Side-chain replacements in a minibinder for a Streptomyces roadblock/LC7 domain-containing protein

Target, the roadblock/LC7 protein: MSVPAYASVAEILAAVRVNVMGVSGTVLSTVDGLLVAADTESSHPESVAALSASAHSIAWRLAAETGGGALRELVTRSAGRHVVIEAVGERALLTVIGDEGLDMTGLGSELSDAVERLAAILRGDAPA

Starting binder: HIDVEIERDGDDVTVRVTLDEDNFAPVLRAAAAIRDLVVDLGYTYTGSIEINENGEFELLFRLRKGPNAIDFSAADVRAVIEAALDD

This is the structural model for those sequences.
Amino acid sequence: MSVPAYASVAEILAAVRVNVMGVSGTVLSTVDGLLVAADTESSHPESVAALSASAHSIAWRLAAETGGGALRELVTRSAGRHVVIEAVGERALLTVIGDEGLDMTGLGSELSDAVERLAAILRGDAPA
Amino acid sequence: HIDVEIERDGDDVTVRVTLDEDNFAPVLRAAAAIRDLVVDLGYTYTGSIEINENGEFELLFRLRKGPNAIDFSAADVRAVIEAALDD
């Protein structure tokens, strides 16, 4: 059965956008760059998934090369957009797209919860 | 259980795999196996994991042939998926 698990993922992604000021989209993808789900107005969530995997891979290598251990988070800051990429378990990524007013403190709290819940779903642990 | 469809249009190859699984974990293992196969055979890809109208997981790989890409079959794809799910 996959429909209830997918619905739970969609609900979690939407909650991040609704509960955090400045979030315009969320994308769940695999570390291999495959799109799993998106809550975004972007017409190209598959491109975001692919780019997130590439960026995460490069950032992971940089963290390892500099002795930082496992990569936890990658943040890009652009003039009008901020993008946050968080690891979800060992095989997935959560990408948050925000505008310049993104509430980074509020995002951190909401992301911690979302990442934990998504990781459980992807492992096959029933969240409820 | 495992349905594999391959469509070819010049250098573009689309692989669509339908899996009758109950959760994401085995689907992620299958996706990784397909990725390893197609990259090893000389393709680049994008793709997605979706739920079809029958509630089944559906993996979509949009492949592009590299200069020395090697042809493969639905049976090749099915074999790597079966190996990945046999644990």
């Amino acid at each position: 059965m996959s429909v209830p698990a997918y619905a739970s993922v969609a609900e979690i992604l939407a909650a991040v956008r609704v509960n955090v000021m400045g979030v315009s989209g969320t994308v769940l993808s695999t570390v291999d760059g495959l799109l799993v789900a998106a809550d975004t107005e972007s017409s190209h969530p598959e491109s975001v998934a692919a780019l997130s995997a590439s960026a995460h891979s490069i950032a992971w290598r940089l963290a390892a090369e500099t002795g930082g251990g496992a990569l936890r988070e990658l943040v890009t800051r652009s003039a009008g957009r901020h993008v946050v990429i968080e690891a979800v378990g060992e095989r997935a990524l959560l990408t948050v797209i925000g505008d310049e007013g993104l509430d980074m403190t509020g995002l951190g709290s909401e992301l911690s919860d979302a990442v934990e819940r998504l990781a459980a779903i992807l492992r096959g642990d029933a969240p409820a | 259980h495992i349905d594999v469809e391959i469509e070819r249009d010049g250098d573009d190859v689309t692989v669509r795999v339908t899996l009758d699984e109950d959760n994401f974990a085995p689907v992620l293992r299958a996706a990784a196996a397909i990725r390893d196969l197609v990259v090893d055979l000389g393709y680049t890809y994008t793709g997605s994991i979706e739920i079809n109208e029958n509630g089944e997981f559906e993996l979509l790989f949009r492949l592009r042939k590299g200069p020395n890409a090697i042809d493969f079959s639905a049976a090749d794809v099915r074999a790597v998926i079966e190996a990945a799910l046999d644990d």

All structures and binding outcomes here are computed predictions, not measurements.

The first variant, D87N, alters the binder's last residue, which has no steady target contact. Is the predicted effect beneficial, detrimental or neutral?

Result: Neutral. N87 also makes no lasting contact, so its lost charge probably matters little. Elsewhere, binder I51 gains contact with target V3. The starting binder remains the working design.

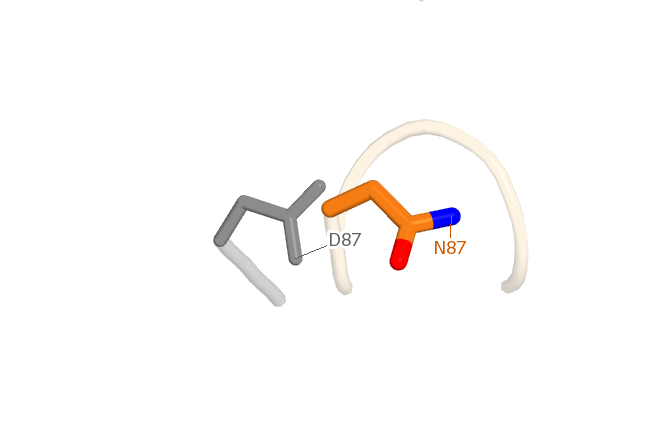
D87N, with no target residue close enough to draw; close-ups show the old side chain in gray, the new in orange and target residues in blue. Throughout, dashed lines are the polar contacts of just the one model drawn; the discussion ignores those that don't recur across predictions.

Binder I49, in strand 3, rests against target L34 and shares a backbone hydrogen bond with target L35. Is I49A a predicted improvement over the working design?

Result: No, it is a step backward and is discarded. The variant cannot be placed confidently on the target. Alanine probably offers too little nonpolar surface to support the strand pairing.

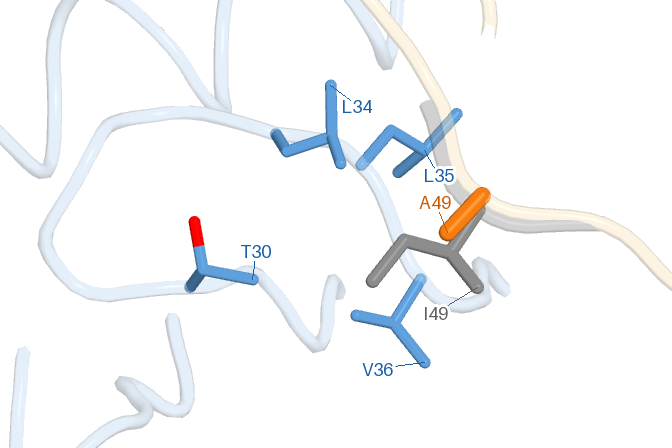
I49A with target T30, L34, L35 and V36.

Binder Y45, also in strand 3, lies against target D32 and L34 and hydrogen-bonds to the D32 backbone. Is Y45R predicted to bind better, worse or the same?

Result: Worse, so tyrosine stays. No reliable binding arrangement emerges. Flexible, charged arginine probably cannot reproduce the ring's packing and precisely placed hydroxyl, even beside an acidic residue.

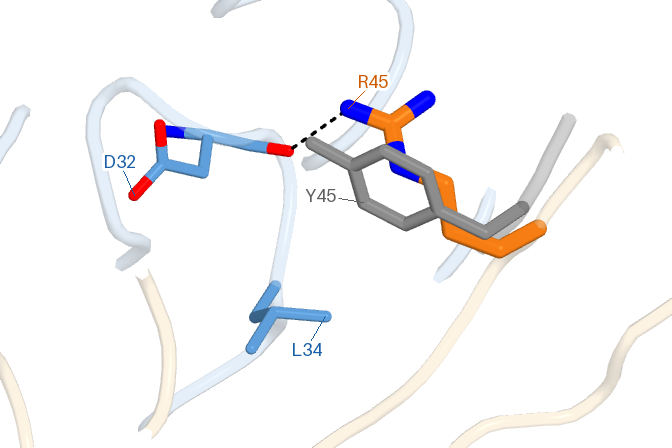
Y45R with target D32 and L34.

Binder G47, in strand 3, forms a backbone hydrogen bond with target L35. Would G47M be expected to lose grip on the target?

Result: Yes, its predicted grip loosens greatly, and it is rejected. Its placement is uncertain. A long side chain likely crowds the spot where the two backbones meet.

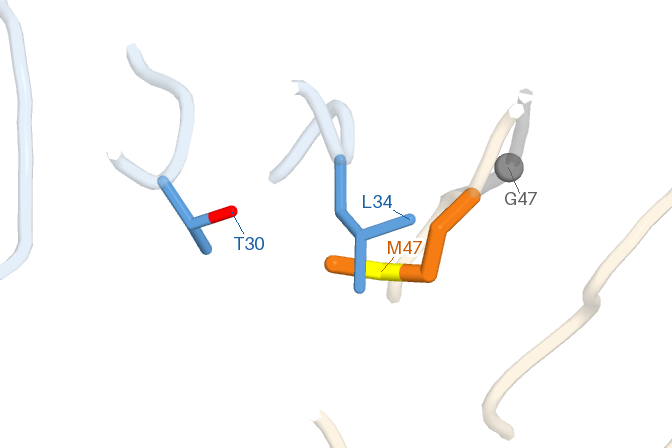
G47M laid onto the working design's pose, with target T30 and L34.

Binder A32, in helix 1, only grazes target D32 and R91. Which label fits the prediction for A32E: beneficial, detrimental or neutral?

Result: Neutral, and alanine is retained. The glutamate forms a salt bridge with target R91 but sits near negatively charged target D32, so attraction and repulsion may cancel.

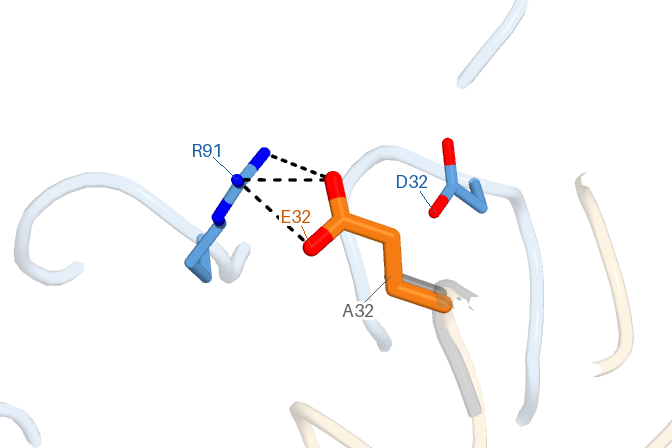
A32E with target D32 and R91.

Binder F57, in strand 4, has no consistent contact with the target. Does F57S improve predicted binding?

Result: No, it is on par and is not kept. Serine makes no steady contact either, suggesting a peripheral position, although binder I51 loses its contact with target Y6.

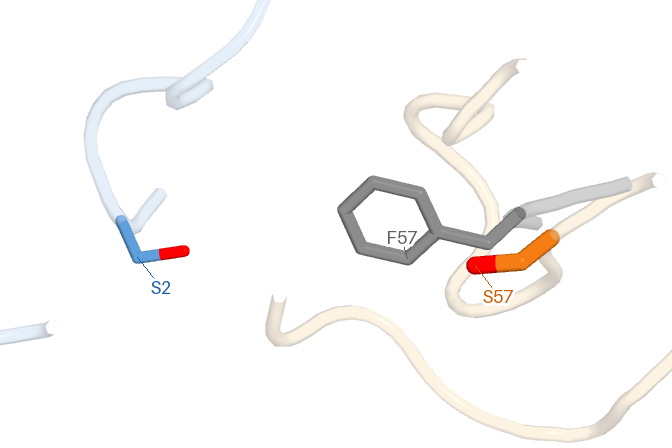
F57S with target S2.

G47N puts a polar amide where the binder's glycine pairs with the backbone of target L35. Is modelled binding better, worse or the same?

Result: Far worse, so glycine stays. The complex has no dependable predicted arrangement. Since asparagine fares as poorly as nonpolar methionine, size seems more important than polarity.

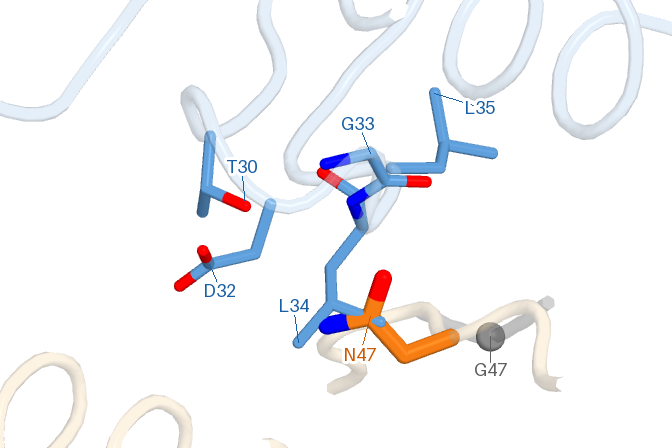
G47N laid onto the working design's pose, with target T30, D32, G33, L34 and L35.

G47D gives that same partner of target L35 a short acidic side chain. Would the modelled binder lose grip?

Result: Yes, its predicted grip loosens sharply, with no trustworthy placement, and the variant is dropped. Repulsion from target D32 may contribute, but lack of room would explain all three replacements.

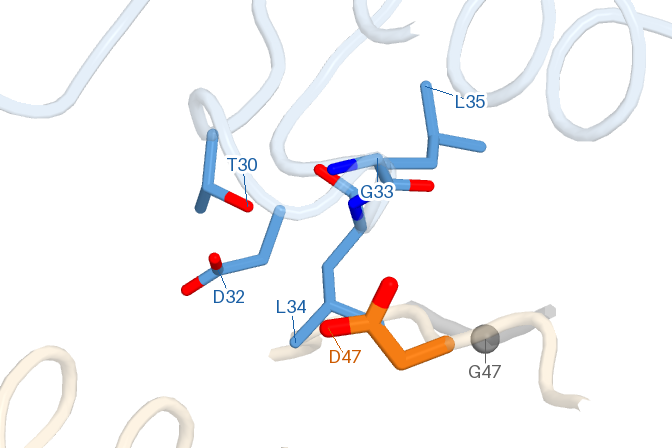
G47D laid onto the working design's pose, with target T30, D32, G33, L34 and L35.

Binder R35, in helix 1, leans on target D32 and forms a salt bridge with it. Is R35K predicted to be beneficial, detrimental or neutral?

Result: Beneficial, and R35K enters the working design. Lysine preserves the positive charge, the packing and the salt bridge, so the contacts do not explain its advantage.

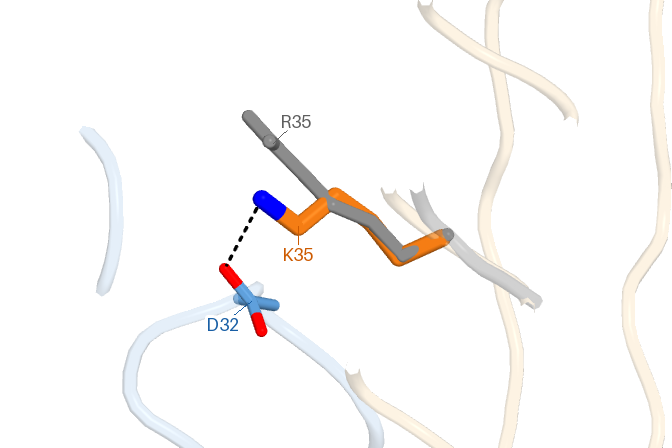
R35K with target D32.

Binder L59, in strand 4, makes no steady target contact. Is L59I a predicted improvement over the working design?

Result: Yes, an improvement, and it is carried forward. I59 has no steady contact either, but binder D22 gains a hydrogen bond to the backbone of target M1, and binder F24 meets target Y6. Isoleucine branches nearer the backbone and may act indirectly by adjusting the binder's own packing.

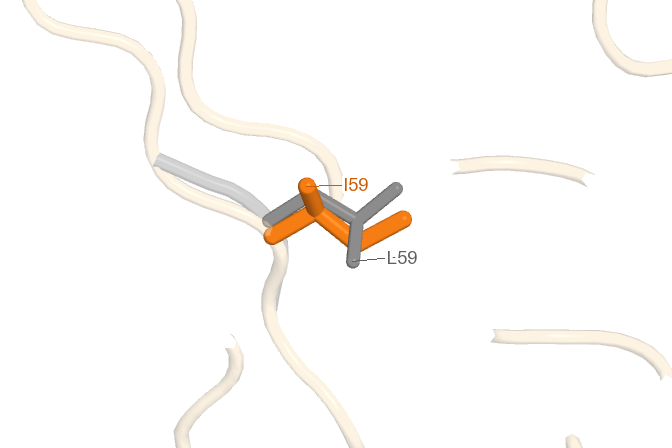
L59I, with no target residue near enough to show.

I49W places a large aromatic side chain in binder strand 3, where isoleucine maintains its backbone hydrogen bond with target L35. Is predicted binding better, worse or the same?

Result: Far worse, so isoleucine remains. No convincing docked arrangement appears. Together with the alanine variant, this suggests a site that needs some bulk but has limited room.

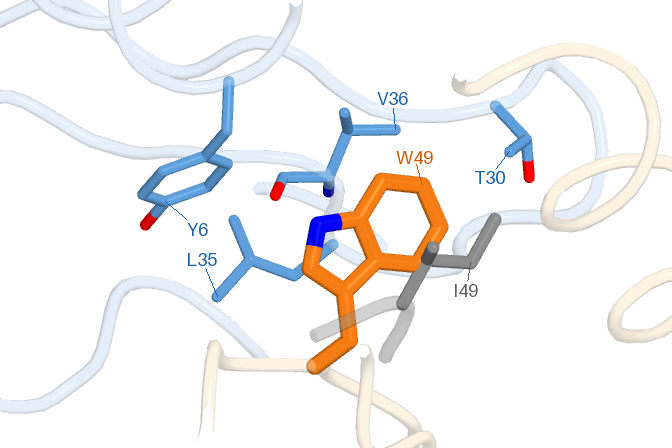
I49W with target Y6, T30, L35 and V36.

Binder F24, in helix 1, nestles among target A5, Y6, V9, V36, I121 and L122. Would F24Y be expected to lose grip?

Result: No, its predicted grip tightens, and F24Y joins the working design. Tyrosine keeps contact with target A5, V36, I121 and L122, so its ring still appears to suit this nonpolar patch. Binder D22 loses its hydrogen bond to target M1, and binder F57 loses a contact with target S2. These changes leave the gain unexplained.

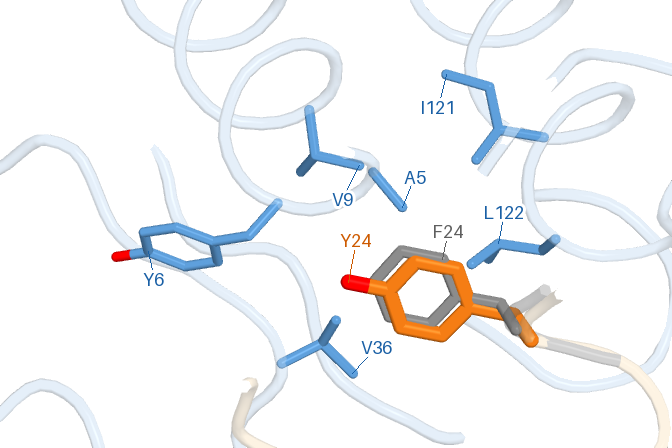
F24Y with target A5, Y6, V9, V36, I121 and L122.

Binder A31, in helix 1, just brushes target L34. Is the computed effect of A31I beneficial, detrimental or neutral?

Result: Detrimental, and it is set aside. Isoleucine presses against target L34, and binder S48 gains packing and a hydrogen bond with target E46, but binder L28 loses contact with target L122. The added bulk may shift the helix out of its seat.

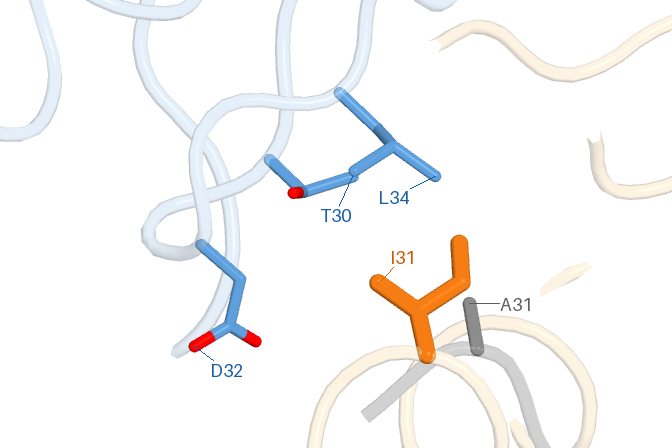
A31I with target T30, D32 and L34.

I49V trims one carbon from the binder isoleucine whose backbone pairs with target L35. Does it improve predicted binding?

Result: No, it is on par and is not adopted. The backbone hydrogen bond survives. Binder Y24 trades target A5 for A128, and binder I51 loses target Y6. Valine probably retains enough branched, nonpolar bulk without crowding.

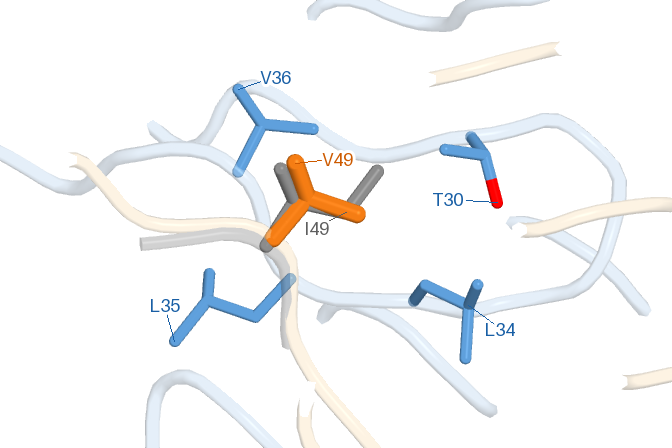
I49V with target T30, L34, L35 and V36.

D3K reverses a charge in binder strand 1, at a residue without steady target contact. Is binding expected to be better, worse or the same?

Result: About the same, leaving the working design unchanged. Lysine finds no partner, probably because it lies too far from the target.

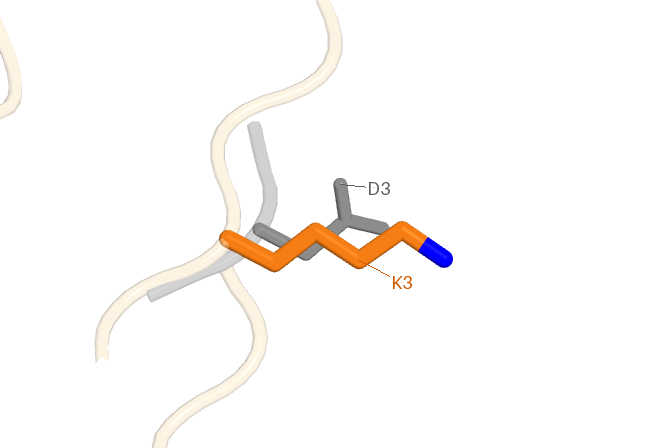
D3K, with no target residue within drawing range.

Binder G55, in strand 4, has no lasting target contact. Would G55F loosen the predicted grip?

Result: No, the predicted grip stays about the same, and glycine is kept. The new ring reaches target V3, but contact so near the chain's end may be too exposed to help.

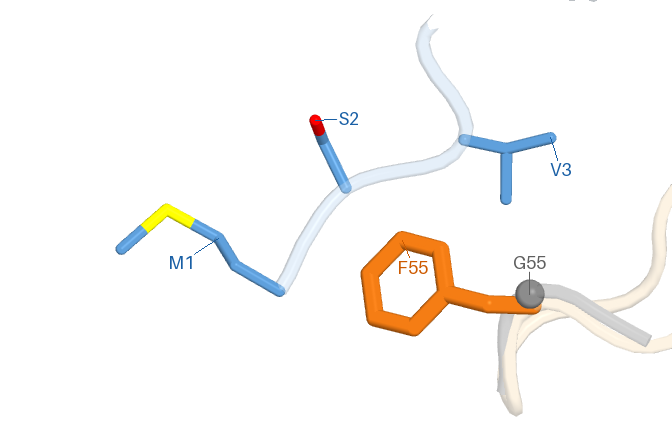
G55F with target M1, S2 and V3.

Binder D22, in a loop, now makes only glancing contact with target M1. Which label fits the prediction for D22N: beneficial, detrimental or neutral?

Result: Neutral, so it is not carried forward. Asparagine hydrogen-bonds to the backbone of target M1, while binder E50 comes near target E46. Repulsion between those acids may offset the new bond.

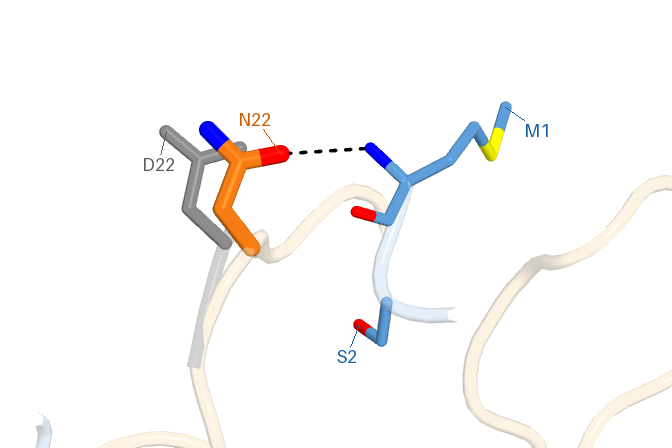
D22N with target M1 and S2.

G55I adds a branched, nonpolar side chain to binder strand 4, where glycine has no steady target partner. Is it a predicted improvement?

Result: No, it is on par and is left out. Both I55 and binder Y24 gain contact with target Y6. As with phenylalanine, extra packing at this edge seems to add little.

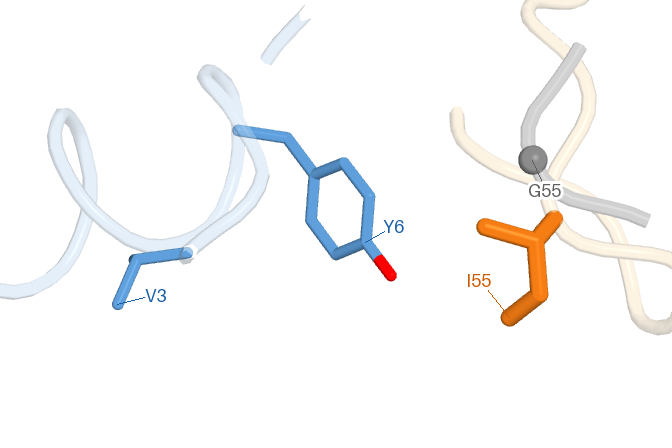
G55I with target V3 and Y6.

The best design overall combines R35K, L59I and F24Y, and is predicted to bind far better than the starting binder. Its sequence is: HIDVEIERDGDDVTVRVTLDEDNYAPVLRAAAAIKDLVVDLGYTYTGSIEINENGEFEILFRLRKGPNAIDFSAADVRAVIEAALDD

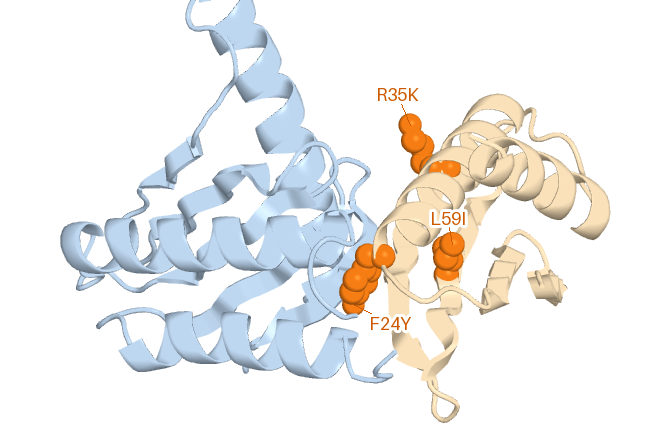
The whole final complex, with the target in pale blue, the binder in pale orange and side chains that differ from the start as orange spheres.

The predictions favor a binder whose strand 3 pairs with target L35 through the backbones of binder positions 47 and 49. They favor glycine at 47 and a medium, branched, nonpolar residue, isoleucine or valine, at 49. Tyrosine at binder position 45 hydrogen-bonds to the backbone of target D32 and, with binder F61, covers target L34.

In binder helix 1, the predictions prefer tyrosine to phenylalanine at 24, against target A5, V36, I121 and L122, and lysine to arginine at 35, opposite target D32. Binder A25 and L28 hold target L122 through a backbone hydrogen bond and packing, respectively, though neither is varied here. Away from the target, isoleucine is preferred to leucine at binder position 59.

The binder changes to avoid, by these predictions, are adding a side chain at 47, going very small or very large at 49, placing arginine at 45 and enlarging 31 to isoleucine. New contacts from binder positions 22, 32 and 55 bring no clear predicted gain, suggesting that a close fit along the paired strand and helix matters more than added contacts around them.